# Substitutions in a minibinder against a DUF1330 domain-containing protein

The target was a DUF1330 domain-containing protein from Polyangia.

Target sequence: MGAEGRQHVLLVGLQVTDEASYARYRAGMMPILLSHGGAFGHDFVVARVLKGDERINRVFTLLFPDRAARERFFADPQYRAVRAELFEPAVAATFILGELEATAG

Starting binder: GNNSKEEKSDKFVAKIAKDEIKEMKENGTLEKIIKKFKKQRKKYKKYYKESGEFKETKKQLKILYKLFKKQGYKDEAKIVKKLIKALD

Folding the sequences together gives this model.
């Protein structure tokens, strides 16, 4: 980790309903994510929700060097095109569970 | 894919990703990403067992490599292969 006590992290949960379209979204967005300094952190298929919204079947973190990079990524017109074409039809619910701050340890 | 919808999605993904890869090469961002990957690869190979960061990135770059080859985007396929190698 390059951040010296701060790395901008989003914790995201999804209800994915079209796995093929979602997989293509992941492939299409990856170069755009990289160009803004972003990456996936932890990434899970949810086996079972123990407490909370039972629609959630995917949970992951997105890592950015700072909030500005995250904001540029989500505003990027190429990302928005991929999101509209592949993500929106594939995901019935999106839960931005929080912005997280990594500690330096 | 044998599904016509899936073939259209593959072409769309390949086109968007190819344009982004080309732009990254032309504006110098690609070189920065390669340097970042090499630094992170050294760090992560020592402590990688619990992080998915390289796993998902590498997976998607491999998918893009195959898509670029299928669509005839040979230059961009070579670039993606270089990115994958920087993570090895």
């Amino acid at each position: 980790m390059g951040a010296e006590g701060r790395q901008h992290v989003l914790l995201v949960g999804l209800q994915v309903t079209d796995e093929a379209s979602y997989a293509r979204y992941r492939a299409g967005m990856m170069p755009i994510l990289l160009s803004h300094g972003g990456a996936f952190g932890h990434d899970f298929v949810v086996a079972r929700v123990l407490k909370g919204d039972e629609r959630i079947n995917r949970v992951f973190t997105l890592l950015f060097p700072d909030r500005a990079a995250r904001e540029r990524f989500f505003a990027d017109p190429q990302y928005r095109a991929v999101r509209a074409e592949l993500f929106e039809p594939a995901v019935a619910a999106t839960f931005i569970l929080g912005e997280l701050e990594a500690t330096a340890g | 894919g044998n599904n016509s919808k899936e073939e259209k999605s593959d072409k769309f993904v390949a086109k968007i990703a190819k344009d982004e890869i080309k732009e990254m090469k032309e504006n110098g961002t690609l070189e920065k990403i390669i340097k970042k990957f090499k630094k992170q690869r050294k760090k992560y190979k020592k402590y990688y067992k619990e992080s998915g960061e390289f796993k998902e990135t590498k997976k998607q770059l491999k998918i893009l490599y195959k898509l670029f080859k299928k669509q005839g985007y040979k230059d961009e396929a070579k670039i993606v292969k270089k990115l994958i190698k920087a993570l090895d």

All structures and outcomes here were computed, and none was measured in an experiment.

## Val13Lys

The Val13Lys candidate was predicted to bind far less tightly than the starting design, which remained the running best. Val13, in the binder's first helix, had rested against target Arg24 and Ala27, but the candidate had no reliable pose. A positive charge beside that arginine was probably unwelcome.

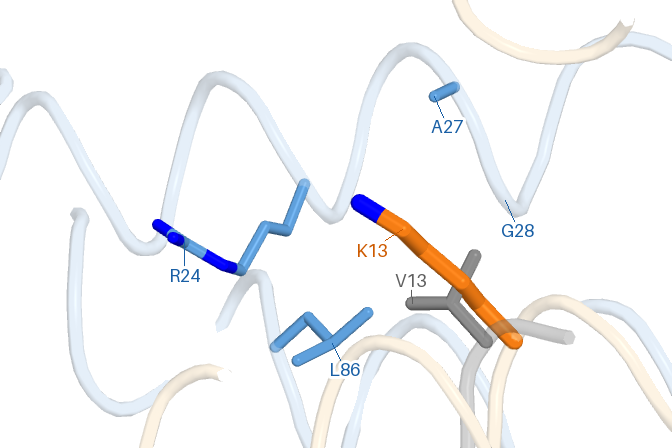
Val13Lys near target Arg24, Ala27 and Leu86, with the old side chain gray, the new one orange and target residues blue. Throughout, dashed lines are the polar contacts of just the one model drawn; the text goes by what most predictions agree on, which may be fewer bonds.

## Glu6Met/Gln60Glu/Leu61Phe

Glu6Met/Gln60Glu/Leu61Phe left the running best as the better predicted binder. Met6 still touched target Arg24. In the third helix, Glu60 gained a salt bridge to target Arg26 but lost glutamine's hydrogen bond to the target's Ala27 backbone, while Phe61 met target Met30 and Leu34. Binder Val13 also slipped off target Arg24 and Ala27, and no single cause stood out.

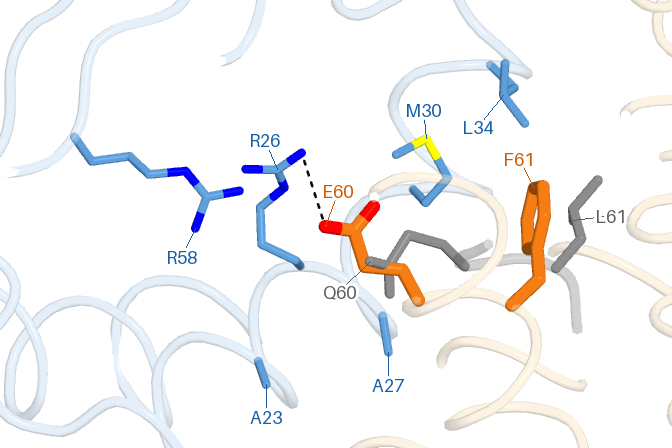
Gln60Glu and Leu61Phe with target Arg26, Ala27, Met30 and Leu34.

## Thr57Ile

The binder bearing Thr57Ile was modelled to engage the target about as tightly as the running best, and was not kept. Both side chains lay against target Met30 and Leu34, so extra hydrophobicity at this third-helix position apparently added little.

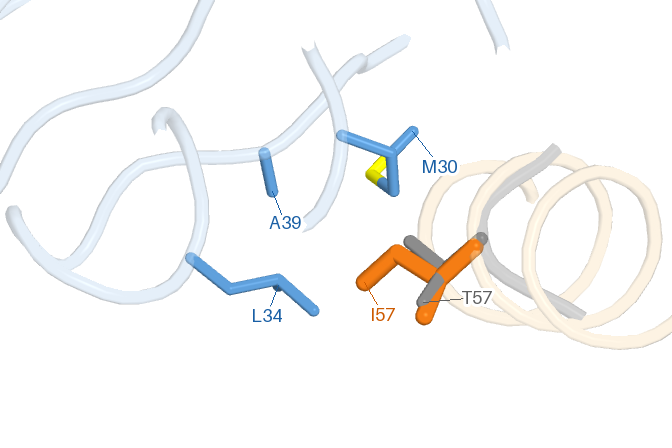
Thr57Ile beside target Met30, Leu34 and Ala39.

## Lys43Arg

With Lys43Arg, the binder was predicted to hold the target far less firmly. Lys43, in the second helix, had no lasting target contact, whereas arginine kept the charge and reached target Met1. That contact did not explain so large a loss.

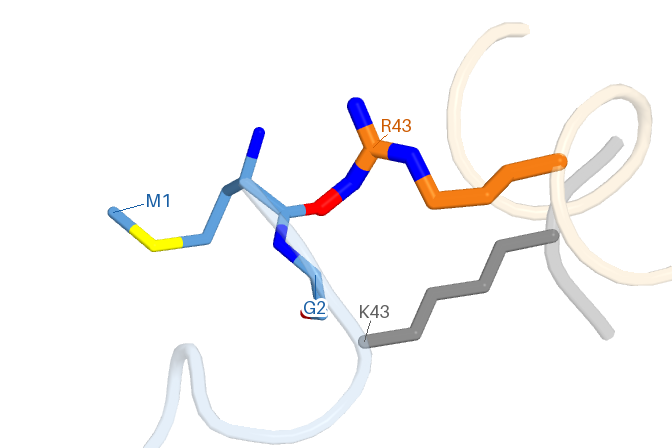
Lys43Arg with target Met1 and Gly2.

## Phe12Leu/Glu53Ser/Leu61Arg

Modelled binding fell sharply after Phe12Leu/Glu53Ser/Leu61Arg, and no dependable pose emerged. In the first helix, Phe12 had spanned target Ala81, Val82, Glu85 and Leu86. Binder Glu53 had touched target Ala39, and binder Leu61 had grazed target Leu34. Losing the ring or placing a charge near a hydrophobic patch could each have hurt.

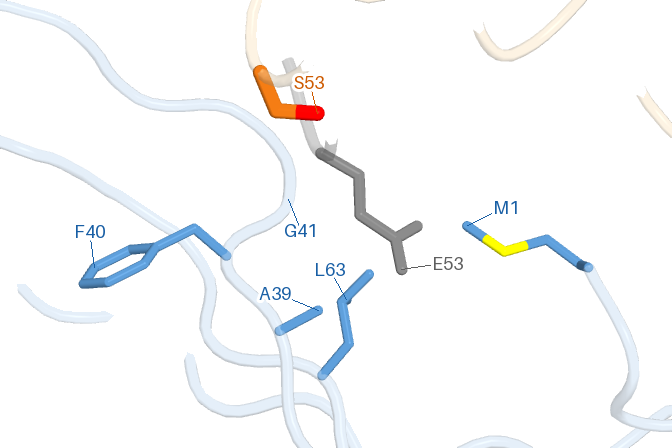
Glu53Ser laid onto the earlier design's pose, near target Ala39, Phe40 and Gly41.

## Asp10Thr/Met24His/Glu56Lys

The Asp10Thr/Met24His/Glu56Lys candidate was expected to bind far less tightly than the running best, and could not be placed reliably. Binder Asp10 and Glu56 had formed salt bridges with target Arg24 and Arg26, respectively, while binder Met24 had covered target Pro31 and Ser35. Depriving two arginines of acidic partners plausibly contributed.

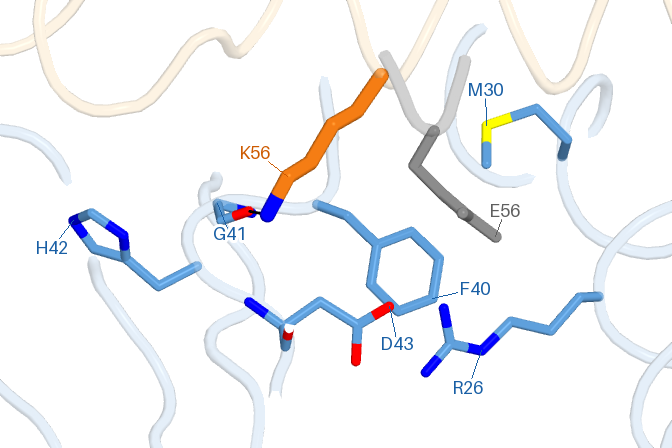
Glu56Lys among target Arg26, Phe40 and Asp43.

## Lys43Ile

Against Lys43Ile, the running best remained the stronger predicted binder. Neither side chain made steady contact with the target. Since arginine had also lost ground, lysine may have mattered to the binder's own structure, though the contacts offered no explanation.

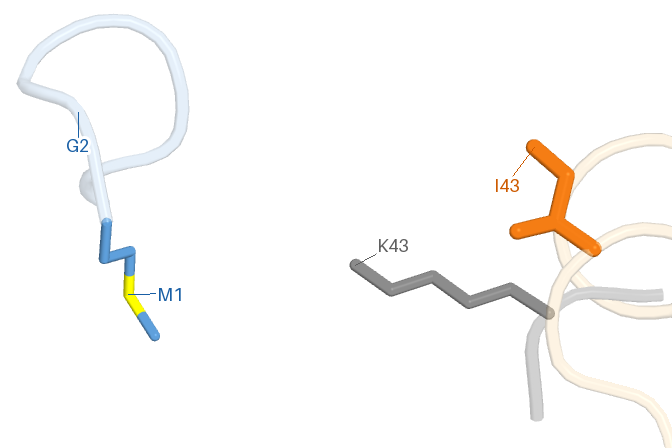
Lys43Ile with target Met1 and Gly2.

## Ile33Asn/Glu56Asp/Ile63Leu

The binder bearing Ile33Asn/Glu56Asp/Ile63Leu was computed to engage far less tightly, in a shifted pose. Second-helix Asn33 added a hydrogen bond to the backbone of target Leu34, and third-helix Leu63 met target Arg24 and Ala27. The shorter Asp56 paired with target Arg58 instead of Arg26, left target Phe40 and stayed near the target's negative Asp43. The new contacts apparently did not offset the rearrangement.

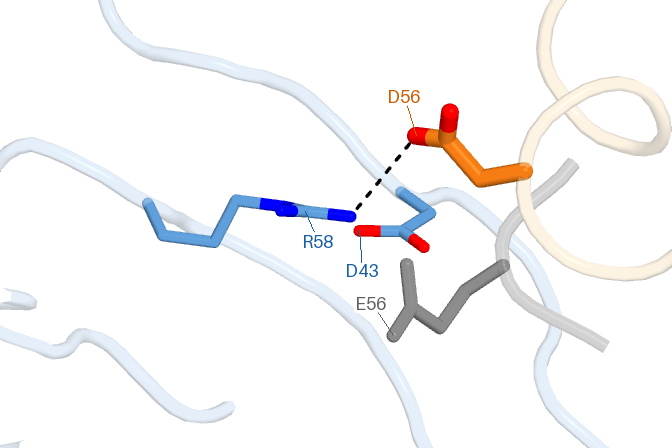
Glu56Asp near target Asp43 and Arg58, with the old binder laid onto the new pose.

## Glu6Lys/Lys43Tyr/Ile63Val

With Glu6Lys/Lys43Tyr/Ile63Val, the binder's predicted hold was less firm. Glu6 had leaned on target Arg24, and lysine put a like charge there. Binder Tyr43 found no steady partner, while Val63 settled against target Ala27. Repulsion was a plausible cause, but replacing binder Lys43 alone had already proved costly.

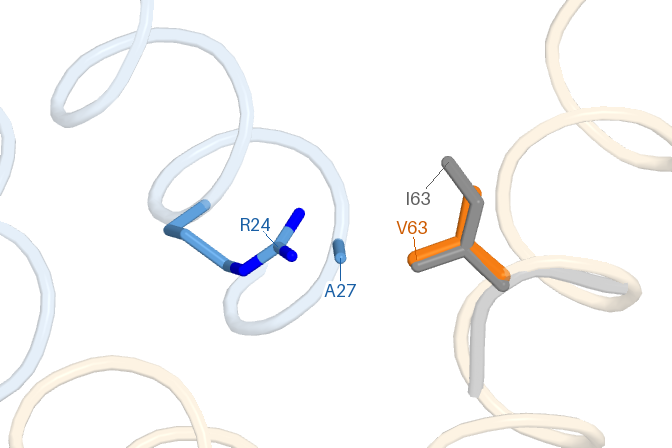
Ile63Val beside target Arg24 and Ala27.

## Tyr44Trp

In the model, binding dropped steeply after Tyr44Trp. The second-helix tyrosine had only brushed target Met1, and tryptophan made no lasting contact. So small an interface change did not account for the result; the larger ring may have disturbed the binder's own packing.

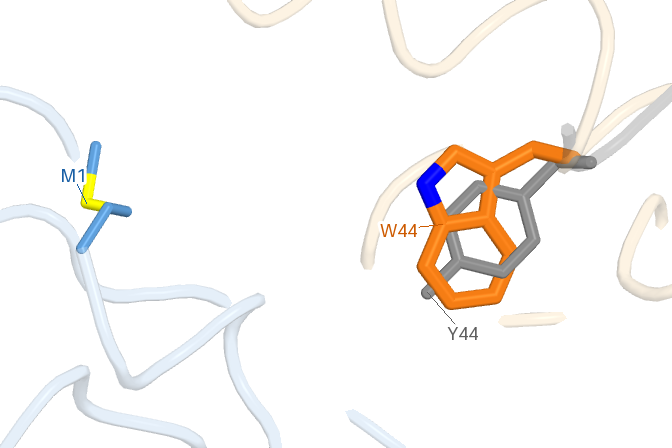
Tyr44Trp with target Met1.

## Phe12Leu

The Phe12Leu candidate was predicted to bind far less tightly than the running best. Leucine kept contact with target Glu85 but lost target Ala81, Val82 and Leu86, and neighbouring binder Val13 moved from target Arg24 and Ala27 to Leu86. Isolating this substitution suggested that the broad aromatic ring helped seat the first helix.

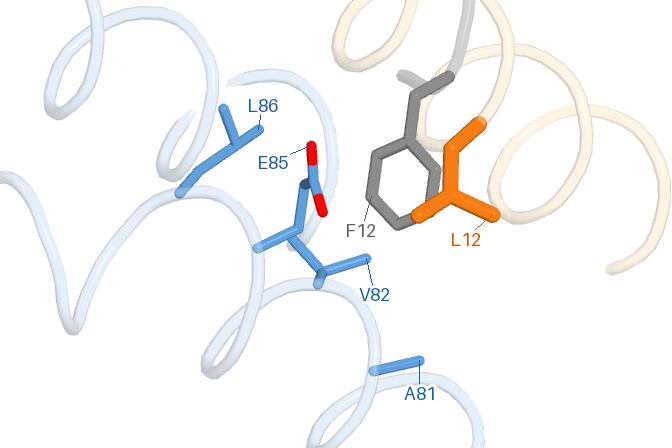
Phe12Leu facing target Ala81, Val82, Glu85 and Leu86.

## Leu61Ile

Leu61Ile left the running best ahead in predicted binding. Leucine had skimmed target Leu34, and isoleucine only grazed target Met30 and Leu34, while binder Lys36 lost its hydrogen bond to the target's Gly37 backbone. Branching closer to the backbone may have altered how the binder's helices fitted together.

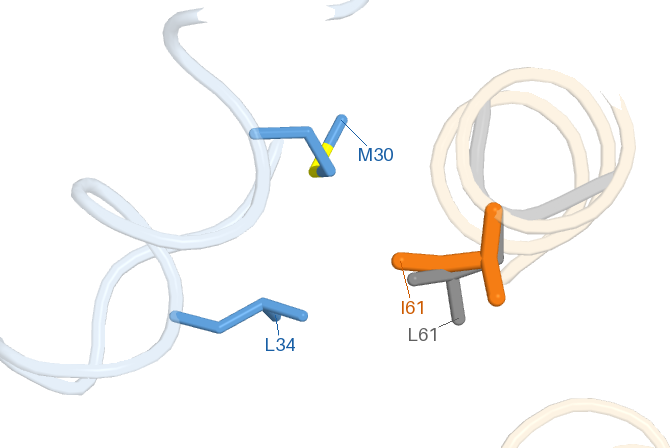
Leu61Ile beside target Met30 and Leu34.

## Ser9Glu/Glu56Thr/Gln60Ala

The binder bearing Ser9Glu/Glu56Thr/Gln60Ala was predicted to engage the target more tightly, and became the running best. First-helix Ser9 had hardly reached target Arg24 and Leu86. Glutamate lay against both, forming a salt bridge with the arginine and a hydrogen bond with target Ser21.

Binder Thr56 gave up the bridge to target Arg26, but replaced a like-charge encounter with target Asp43 by a hydrogen bond. Binder Ala60 kept only its contact with target Met30. Better charge matching probably helped, though no substitution could be credited alone.

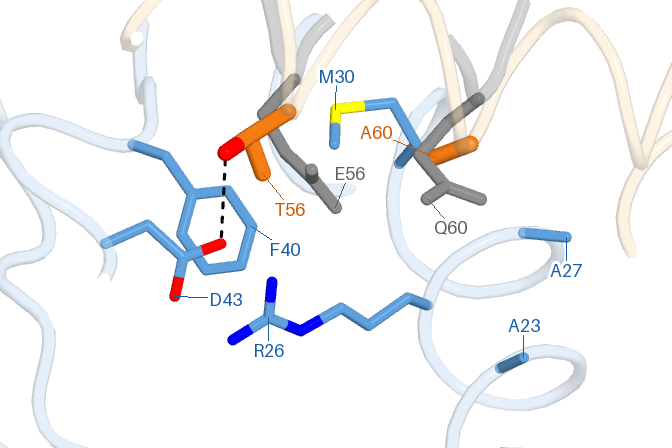
Glu56Thr and Gln60Ala with target Arg26, Met30, Phe40 and Asp43.

## Glu53Val/Leu61Gln/Ile63Leu

With Glu53Val/Leu61Gln/Ile63Leu, the modelled hold was far weaker than that of the new running best, and the pose was uncertain. Binder Glu53 had brushed target Phe40 and Gly41, while binder Leu61 and Ile63 had rested on target Met30 and Ala27, respectively. Polar glutamine may have suited the methionine poorly, but its effect was not isolated.

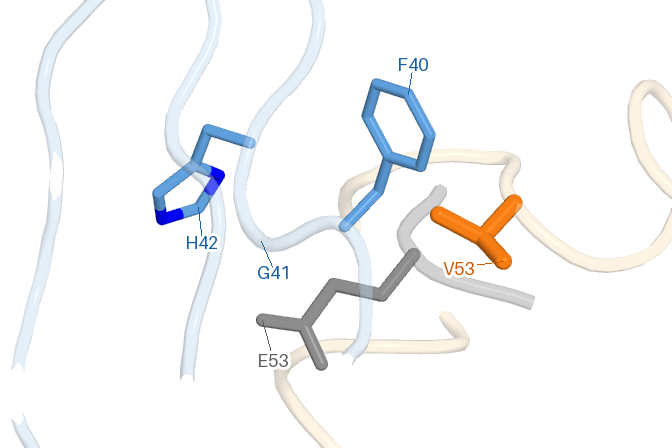
Glu53Val laid onto the earlier design's pose, near target Phe40, Gly41 and His42.

## Ile63Leu

Computed binding stayed about level after Ile63Leu, which was not carried forward. Leucine extended the contact from target Ala27 to Ala23 and Arg24, while binder Glu9 lost its salt bridge to that arginine, perhaps an even trade. This suggested that the other substitutions drove the losses in earlier candidates containing Ile63Leu.

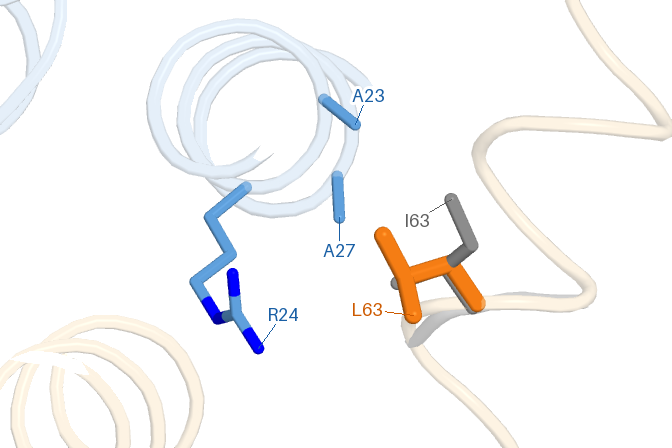
Ile63Leu with target Ala23, Arg24 and Ala27.

## Ala17Ile/Glu20Leu/Ile21His

The Ala17Ile/Glu20Leu/Ile21His candidate was expected to bind far less tightly, and yielded no trustworthy pose. All three first-helix residues had sat around target Pro31, with Ala17 just grazing it and Glu20 also hydrogen-bonding to target Ser35. Crowding, loss of that bond or loss of isoleucine's hydrophobic packing could have been responsible.

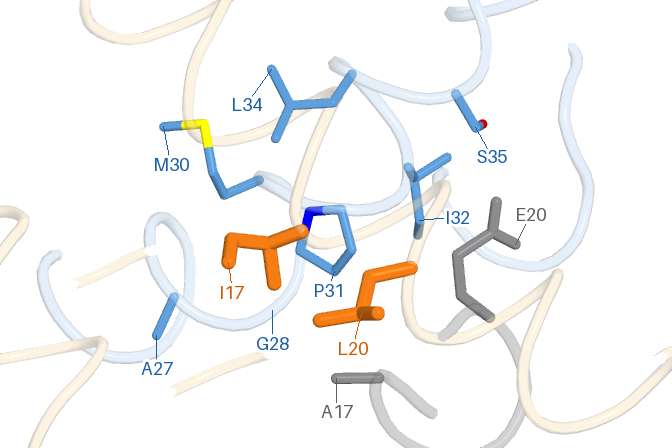
Glu20Leu and Ala17Ile laid onto the earlier design's pose, near target Gly28, Pro31, Ile32 and Ser35.

## Phe37Lys/Thr56Asp/Ala60Val

After Phe37Lys/Thr56Asp/Ala60Val, the running best was still the better predicted binder by far. Binder Phe37 and Ala60 had met target Leu34 and Met30, respectively, and binder Thr56 had hydrogen-bonded to target Asp43. The candidate had no reliable pose, but lysine facing leucine and aspartate facing aspartate both looked unfavorable.

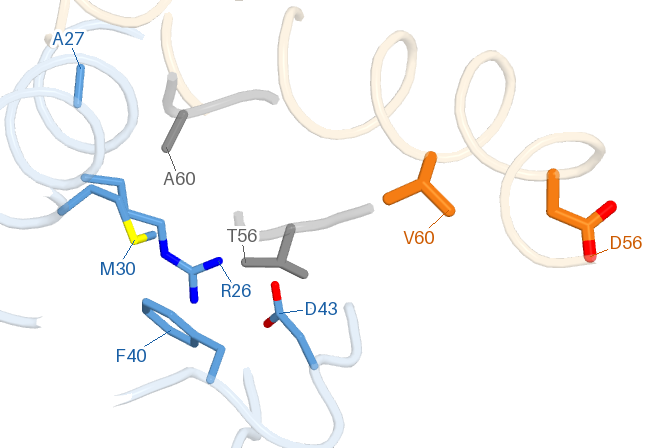
Thr56Asp and Ala60Val with target Met30, Phe40 and Asp43.

## Lys36Arg

The binder bearing Lys36Arg was modelled to engage more tightly, and became the running best. The second-helix lysine had hydrogen-bonded to the backbone of target Gly37. Arginine lay against that glycine and bonded to the backbone of target Leu34 instead. Its flat guanidinium group, able to both pack and donate hydrogen bonds, probably suited this stretch of backbone.

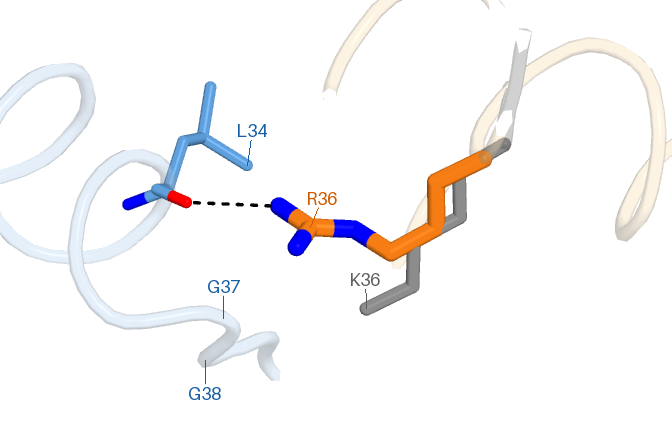
Lys36Arg beside target Leu34, Gly37 and Gly38.

## Glu9Thr/Arg36Lys/Thr56Glu

With Glu9Thr/Arg36Lys/Thr56Glu, the binder was predicted to hold the target far less firmly. Thr9 kept target Leu86 but lost target Ser21 and Arg24, and binder Lys36 scarcely reached target Gly37. Binder Glu56 bridged to target Arg26 and Arg58, yet again sat near the target's negative Asp43. Those bridges apparently could not repay the combined losses.

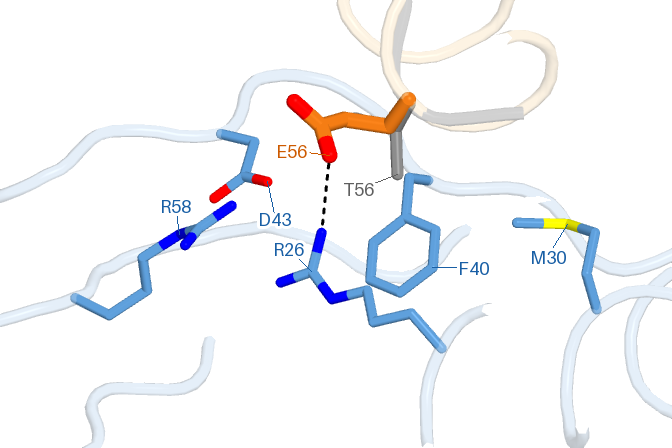
Thr56Glu among target Arg26, Phe40, Asp43 and Arg58.

## The resulting design

The best design overall carried Ser9Glu/Lys36Arg/Glu56Thr/Gln60Ala. It was predicted to bind more tightly than the starting design, with a confidently modelled interface.

Final sequence: GNNSKEEKEDKFVAKIAKDEIKEMKENGTLEKIIKRFKKQRKKYKKYYKESGEFKTTKKALKILYKLFKKQGYKDEAKIVKKLIKALD

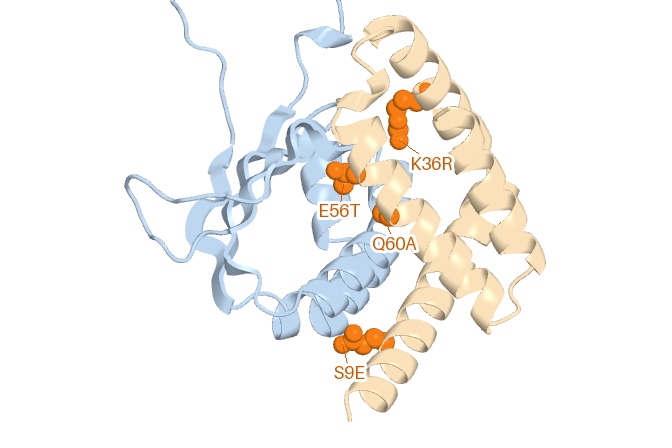
The whole final complex, with the target pale blue, the binder pale orange and side chains that differ from the start as orange spheres.

## What this target wanted from a binder

In the binder's first helix, the predictions favored acidic residues at positions 9 and 10 facing target Arg24, an aromatic Phe12 against target Ala81, Val82 and Glu85, and a small nonpolar Val13. Binder Glu20, Ile21 and Met24 surrounded target Pro31.

In the second helix, they favored Arg36 against the target backbone, with hydrophobic Ile33 and Phe37 on target Leu34. In the third, they favored a neutral hydrogen-bonding Thr56 beside target Asp43, and nonpolar Ala60 and Leu61 on target Met30. Thr57Ile and Ile63Leu were tolerated without gain. Of these preferences, only those at binder positions 12, 13, 36 and 61 rested on single substitutions.

The predictions disfavored positive charge near target Arg24, shrinking binder Phe12 and, less certainly, negative charge near target Asp43 or charged groups against target Met30 and Leu34. They also favored leaving binder Lys43 and Tyr44 alone, although neither made much contact with the target.